# Minibinder variants against a nucleotidyltransferase domain-containing protein

The target was a nucleotidyltransferase domain-containing protein from Gammaproteobacteria.

Target sequence: MAGLERLADVYGFGSYFKGESNFNDIDILIVQNSNSFKSCKVAISLKKNLLARVDKVSVTMLSKSEESEVNFIEKASAKHLSPYNGKNLCEIIAAIEDISSVCK

Starting binder sequence: GKEEKLRKRLESVLEEFRKNNKNPRFFFSEEGGGIKLFIEIPDEDLELFEYFLRFLGLEYEVIKDEEKDGIRIVTFRITSFNEKVRIVD

Folding the sequences together gives this model.
């Protein structure tokens, strides 16, 4: 498990990550870095886990090729939150929730 | 040609899927206007399979979709693929 491959990158976009007060949807983009089946399986699993554990989350999934074609990250001013290696779900959830945390 | 590229891409998808899943069954044949793909797959894996097809740029439609005892029996008609999407890049 050591030396885990970077399988996807997780971004946040929309009003939640821009600090706007309009809506409470939490918009997440997953960009898959590889065209392997393992990467696809891991990305789908991450989507399912986020939907189950993060209230009001909405997940968009793109391959790296699709992102290159549509430039979603640039157009949405998406913020990079974390890479995903298949094991670090809690780190991703913490990154999402840190945006909404009250300063301690 | 285009047909050869489509077949090769589909074969790569199926081979990769088989490596990572128990007991999937695949059959495909060339029929006018595309490739007909028959698959037997656990219900919980179908979304992943369809995502994998999309990720590799395959355009398809579902012609038949049956479920029995948690197994999906699906026939796809695969008509083209997006050449801008590359396998293994």

All structures and binding outcomes here were predicted computationally, and none was measured experimentally.

Design 1. Lys8 to Glu in binder helix 1 and Tyr51 to Glu in helix 2 were applied to the starting template, which had no reliable placement on the target. The design ranked lower. It also lacked a dependable pose, so no contacts could explain the difference.

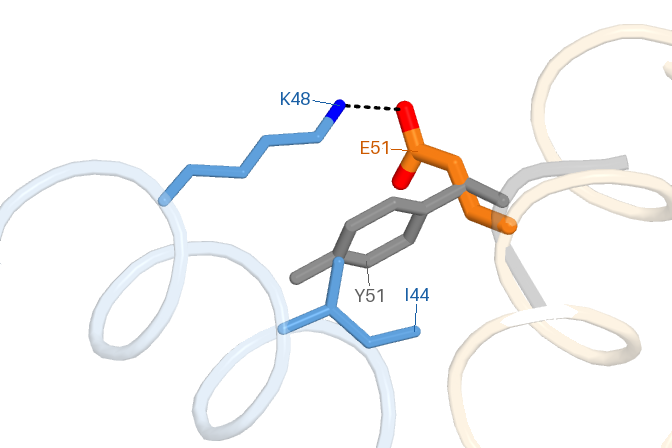
Tyr51 to Glu near target Ile44 and Lys48, with the old binder overlaid on the new pose (old side chain gray, new orange, target residues blue). These views use one predicted model apiece and draw its polar contacts as dashes; some don't hold up in repeat predictions, and the text doesn't count them.

Design 2. The same unplaced template received Phe55 to Arg in helix 2 and Asp89 to Gln at the C-terminus. This design ranked far higher and became the template. Arg55 lay against target Asn35 and Cys40 and formed a salt bridge with Glu66, while Gln89 made no lasting contact. Arginine probably suited this polar patch better than phenylalanine, although the edits were not separated.

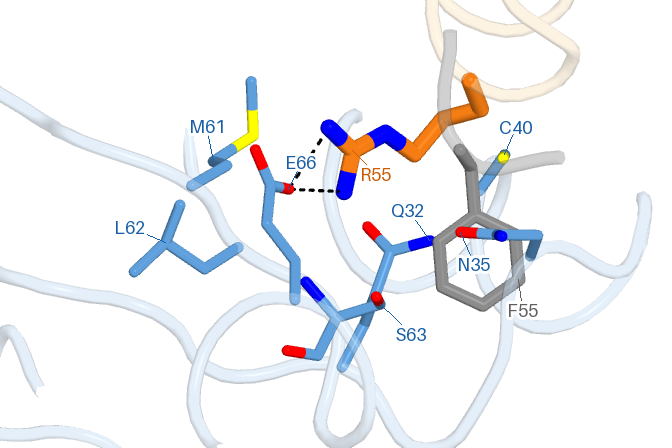
Phe55 to Arg, with target Asn35, Cys40 and Glu66.

Design 3. Lys22 to Gln, at a loop position without steady target contact, accompanied Tyr51 to Phe. Tyr51 had hydrogen-bonded to target Gln32 and packed against it, Cys40, Ile44 and Met61. The pair was computed to be unfavorable. Phe51 kept the packing but lost the hydrogen bond, suggesting that the hydroxyl mattered, even though binder Arg55 now bonded to Gln32.

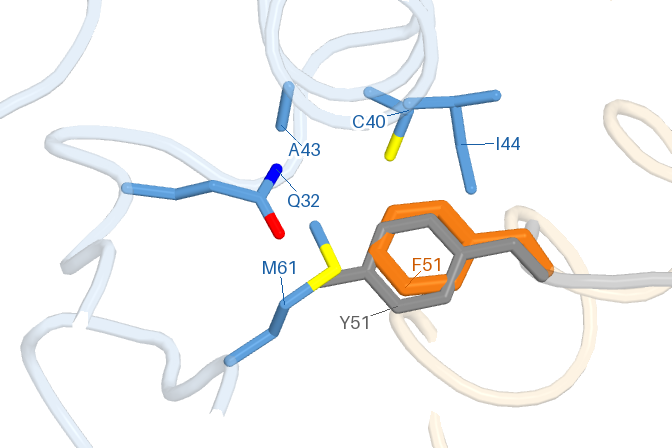
Tyr51 to Phe, with target Gln32, Cys40, Ile44 and Met61.

Design 4. Glu47 to Asp and Arg55 to Ser shortened two helix 2 side chains. Glu47 had rested on target Ile44 and paired with Lys47, and Arg55 had paired with target Glu66. The result was a poorer predicted binder. Both new residues only grazed the target, presumably for lack of reach. Binder Arg54 picked up target Glu66 and the Met61 backbone, apparently without compensating.

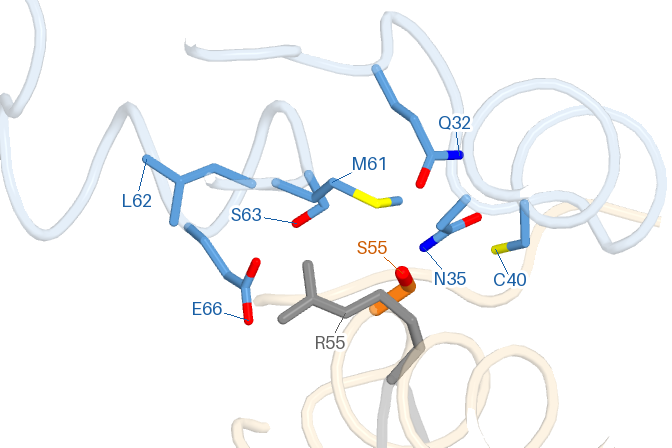
Arg55 to Ser, with target Asn35, Cys40, Ser63 and Glu66.

Design 5. Glu47 to Ser replaced the partner of target Ile44 and Lys47, and Val85 to Leu enlarged a loop residue that had brushed target Asn35. The design ranked worse. Leu85 met target Glu66 and the binder's tail gained other contacts, but Ser47 made no salt bridge, a loss that may have outweighed them.

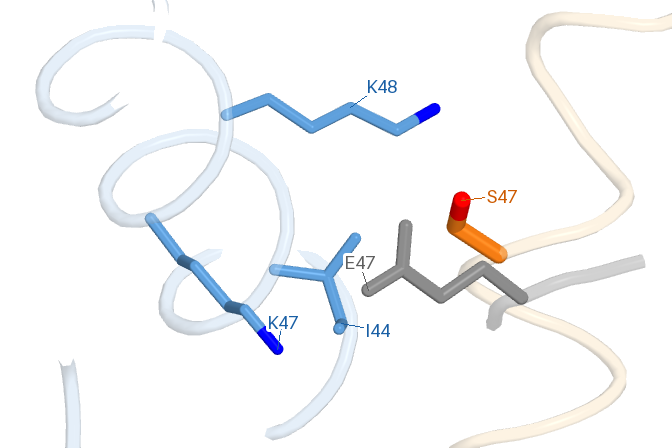
Glu47 to Ser, with target Ile44, Lys47 and Lys48.

Design 6. Glu44 to Arg and Glu47 to Thr replaced helix 2 residues that had, respectively, skimmed target Lys48 and paired with Lys47. The edits were predicted to impair binding severely. No reliable pose remained, plausibly because removing two acids and adding a positive charge disfavored an approach to these lysines.

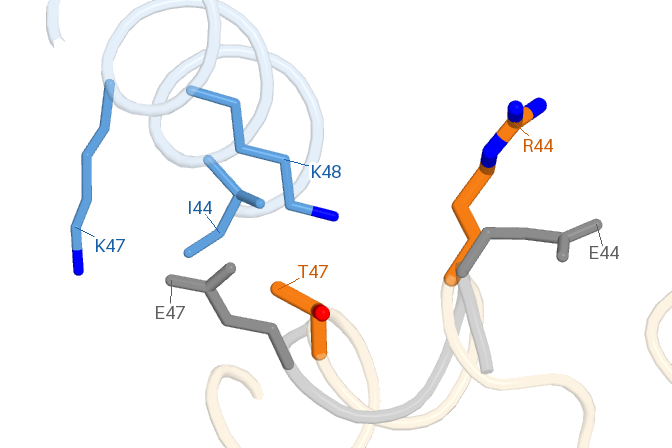
Glu47 to Thr and Glu44 to Arg, overlaid on the earlier pose, with target Ile44, Lys47 and Lys48.

Design 7. Arg55 to Gln was combined with Val88 to Phe in the tail. Arg55 had contacted target Asn35, Cys40 and Glu66, whereas Val88 had no regular partner. This was a far better predicted binder and became the template. Gln55 kept the packing and hydrogen-bonded to target Ser63 and Glu66, with a backbone hydrogen bond to Asn35, which Phe88 only brushed. Binder Arg54 engaged target Glu66 and the Met61 backbone. This richer polar network probably helped, though neither edit was isolated.

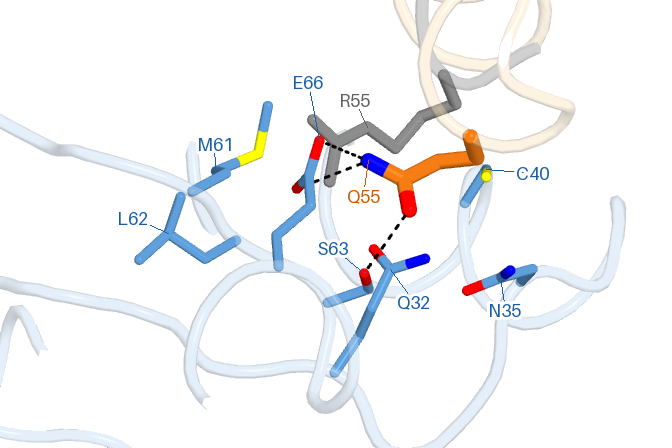
Arg55 to Gln, with target Asn35, Cys40, Ser63 and Glu66.

Design 8. Glu47 to Ser and Tyr51 to Glu altered two residues that had packed against target Ile44 and bonded to Lys47 and Gln32, respectively. The design ranked far lower. It could not be placed with confidence, perhaps because a salt bridge and aromatic packing were removed together.

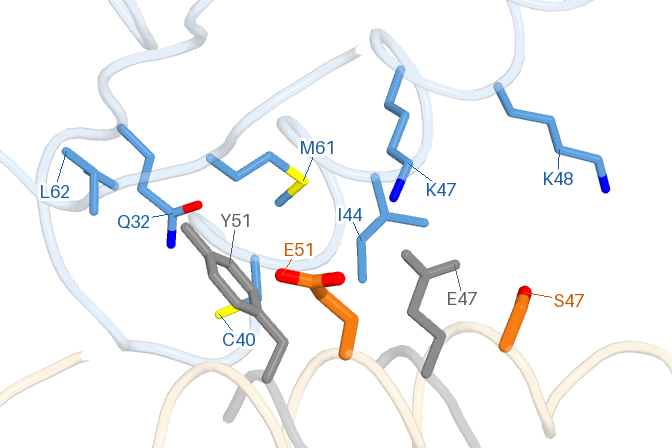
Tyr51 to Glu and Glu47 to Ser, with target Gln32, Ile44 and Lys47.

Design 9. Pro24 to Tyr, at a loop position with no persistent contact, joined Tyr51 to Glu, replacing the ring that lay on target Cys40, Ile44 and Met61. The combination was computed to be strongly unfavorable. The pose became uncertain even with Glu47 retained, suggesting that this largely nonpolar patch tolerated a carboxylate poorly, although losing the proline may have contributed.

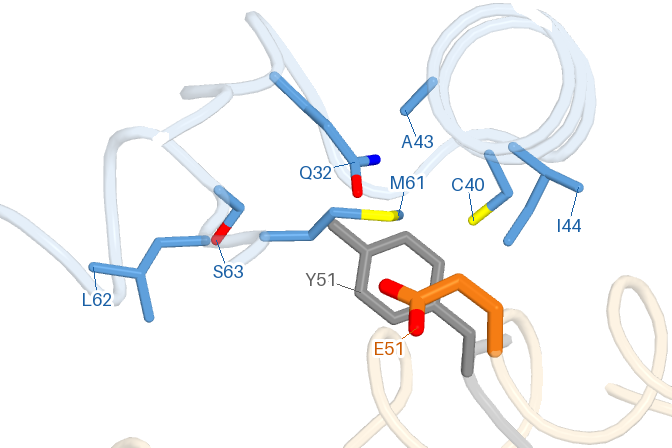
Tyr51 to Glu, with target Gln32, Cys40, Ile44 and Met61.

Design 10. The edits were Phe17 to Met in helix 1, and Leu48 to Tyr and Arg54 to Asn in helix 2. Phe17 had touched target Phe37; Leu48, target Phe37, Cys40 and Lys41; and Arg54, target Met61 and Glu66. The design ranked far worse. Its placement was unresolved. Tyrosine may have been too bulky at position 48, but any of the edits could have been responsible.

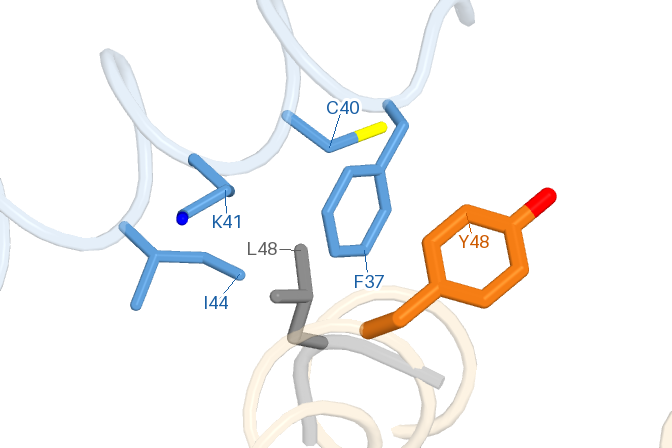
Leu48 to Tyr, with target Phe37, Cys40, Lys41 and Ile44.

Design 11. Arg54 to Lys and Gln55 to Lys changed the residues bonded to target Asn35, Met61, Ser63 and Glu66. Together they were predicted to impair binding. Lys55 kept the packing and formed a salt bridge with Glu66, but Lys54 had no stable contact. Positive charge alone seemed unable to replace the hydrogen bonds.

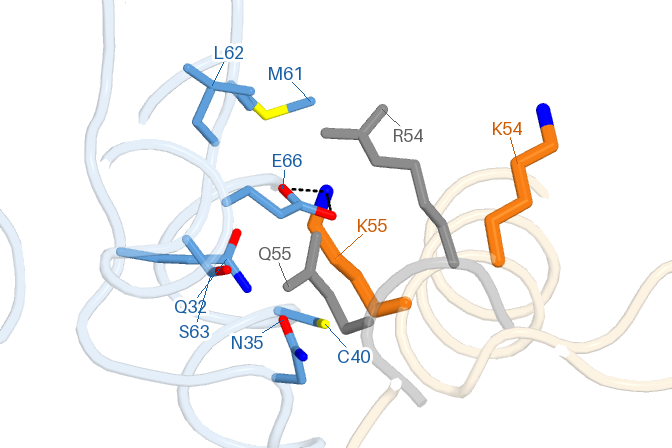
Gln55 to Lys and Arg54 to Lys, with target Asn35, Met61, Ser63 and Glu66.

Design 12. Tyr51 to Thr, Phe52 to Leu and Arg54 to Tyr all fell in helix 2. Phe52 had covered target Ser36, Phe37 and Cys40, while Tyr51 and Arg54 had both contacted target Met61. A much poorer predicted binder resulted. It had no dependable pose, possibly because the smaller residues at 51 and 52 left the surface around Cys40 underpacked.

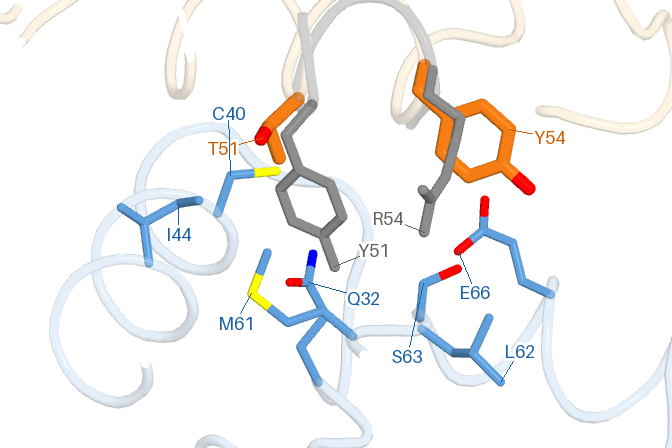
Tyr51 to Thr and Arg54 to Tyr, overlaid on the earlier pose, with target Gln32, Met61 and Glu66.

Design 13. Leu48 to Asp replaced a contact with target Phe37, Cys40 and Lys41, and Arg54 to Asn replaced a partner of target Glu66. The design ranked far lower. No clear binding mode emerged. Burying a charge beside Phe37, losing the salt bridge, or both could have accounted for this.

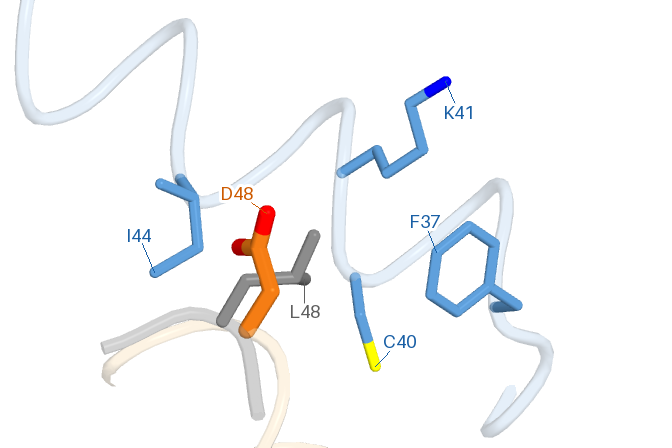
Leu48 to Asp, overlaid on the earlier pose, with target Phe37, Cys40 and Lys41.

Design 14. Glu16 to Lys and Phe17 to Gln changed helix 1 residues lying against target Phe37, while Arg54 to Met changed the partner of target Met61 and Glu66. The set was computed to be highly unfavorable. The binder was no longer reliably positioned. Glutamine was presumably a poorer match for the Phe37 ring, and methionine could not supply arginine's polar bonds.

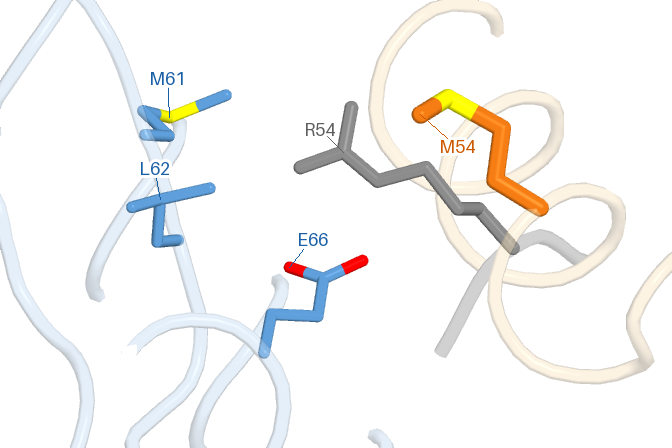
Arg54 to Met, overlaid on the earlier pose, with target Met61, Leu62 and Glu66.

Design 15. Glu16 to Leu and Asn20 to Met, both at helix 1 contacts with target Phe37, accompanied Gln55 to Tyr, at the contact with target Asn35, Ser63 and Glu66. The design ranked much worse. Like the start, which also had an aromatic residue at 55, it lacked a credible pose. A ring may have fitted poorly there, though the helix 1 edits confounded that reading.

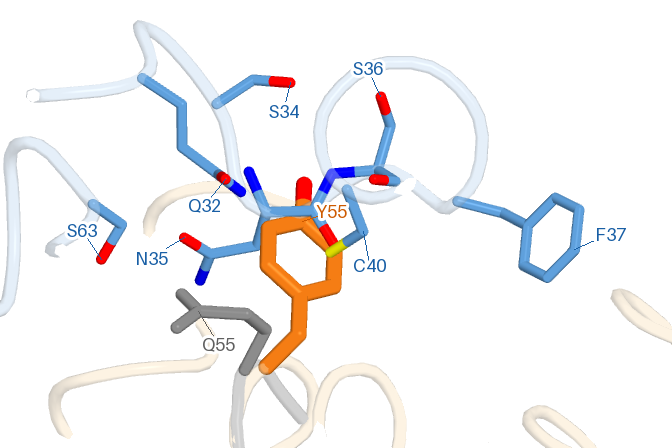
Gln55 to Tyr, overlaid on the earlier pose, with target Asn35, Cys40 and Ser63.

Design 16. Leu48 to Val, Gln55 to Arg and Leu56 to Asn were made in helix 2. Leu48 had touched target Phe37, Cys40 and Lys41, Gln55 had bonded to target Asn35, Ser63 and Glu66, and Leu56 had grazed Asn35. The edits were predicted to improve binding and were kept. In a shifted pose, Val48 also reached target Ile44, while Arg55 and Asn56 hydrogen-bonded to the target backbone at Met61 and Asn35, respectively. Binder Asp45 gained a salt bridge with target Lys41, and binder Glu47 left target Ile44 and Lys47 for Lys48. The gain may have reflected this overall refitting and could not be assigned to one edit.

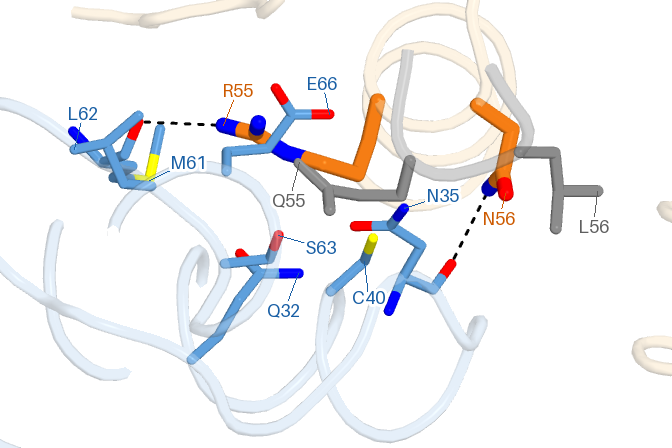
Gln55 to Arg and Leu56 to Asn, with target Asn35, Met61, Leu62 and Glu66.

Design 16 was the best overall and ranked far higher than the start, from which it differed by Leu48 to Val, Phe55 to Arg, Leu56 to Asn, Val88 to Phe and Asp89 to Gln.

Final binder sequence: GKEEKLRKRLESVLEEFRKNNKNPRFFFSEEGGGIKLFIEIPDEDLEVFEYFLRRNGLEYEVIKDEEKDGIRIVTFRITSFNEKVRIFQ

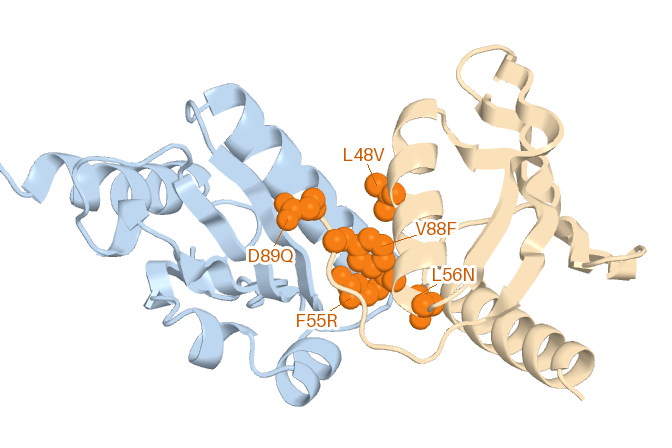
The final complex, with the target pale blue, the binder pale orange and side chains that differ from the start as orange spheres.

The predictions favored an interface carried by binder helix 2, with a nonpolar center over target Phe37, Cys40 and Ile44. That center comprised valine or leucine at 48, phenylalanine at 49 and 52, and tyrosine at 51, which also hydrogen-bonded to target Gln32. Binder Phe17 added packing from helix 1, and the final tail lay along target Met61 and Leu62, with Phe88 pairing through its backbone.

Around this center, the predictions favored acidic residues at binder positions 45 and 47 facing the target's lysines, arginine or glutamine at 55 near target Glu66, and possibly asparagine at 56. Every design that replaced Arg54 ranked lower, although it was not among the final contacts. The features to avoid, inferred from combined edits, were acids at 48 or 51, aromatic rings at 48 or 55, and shortened side chains at 47.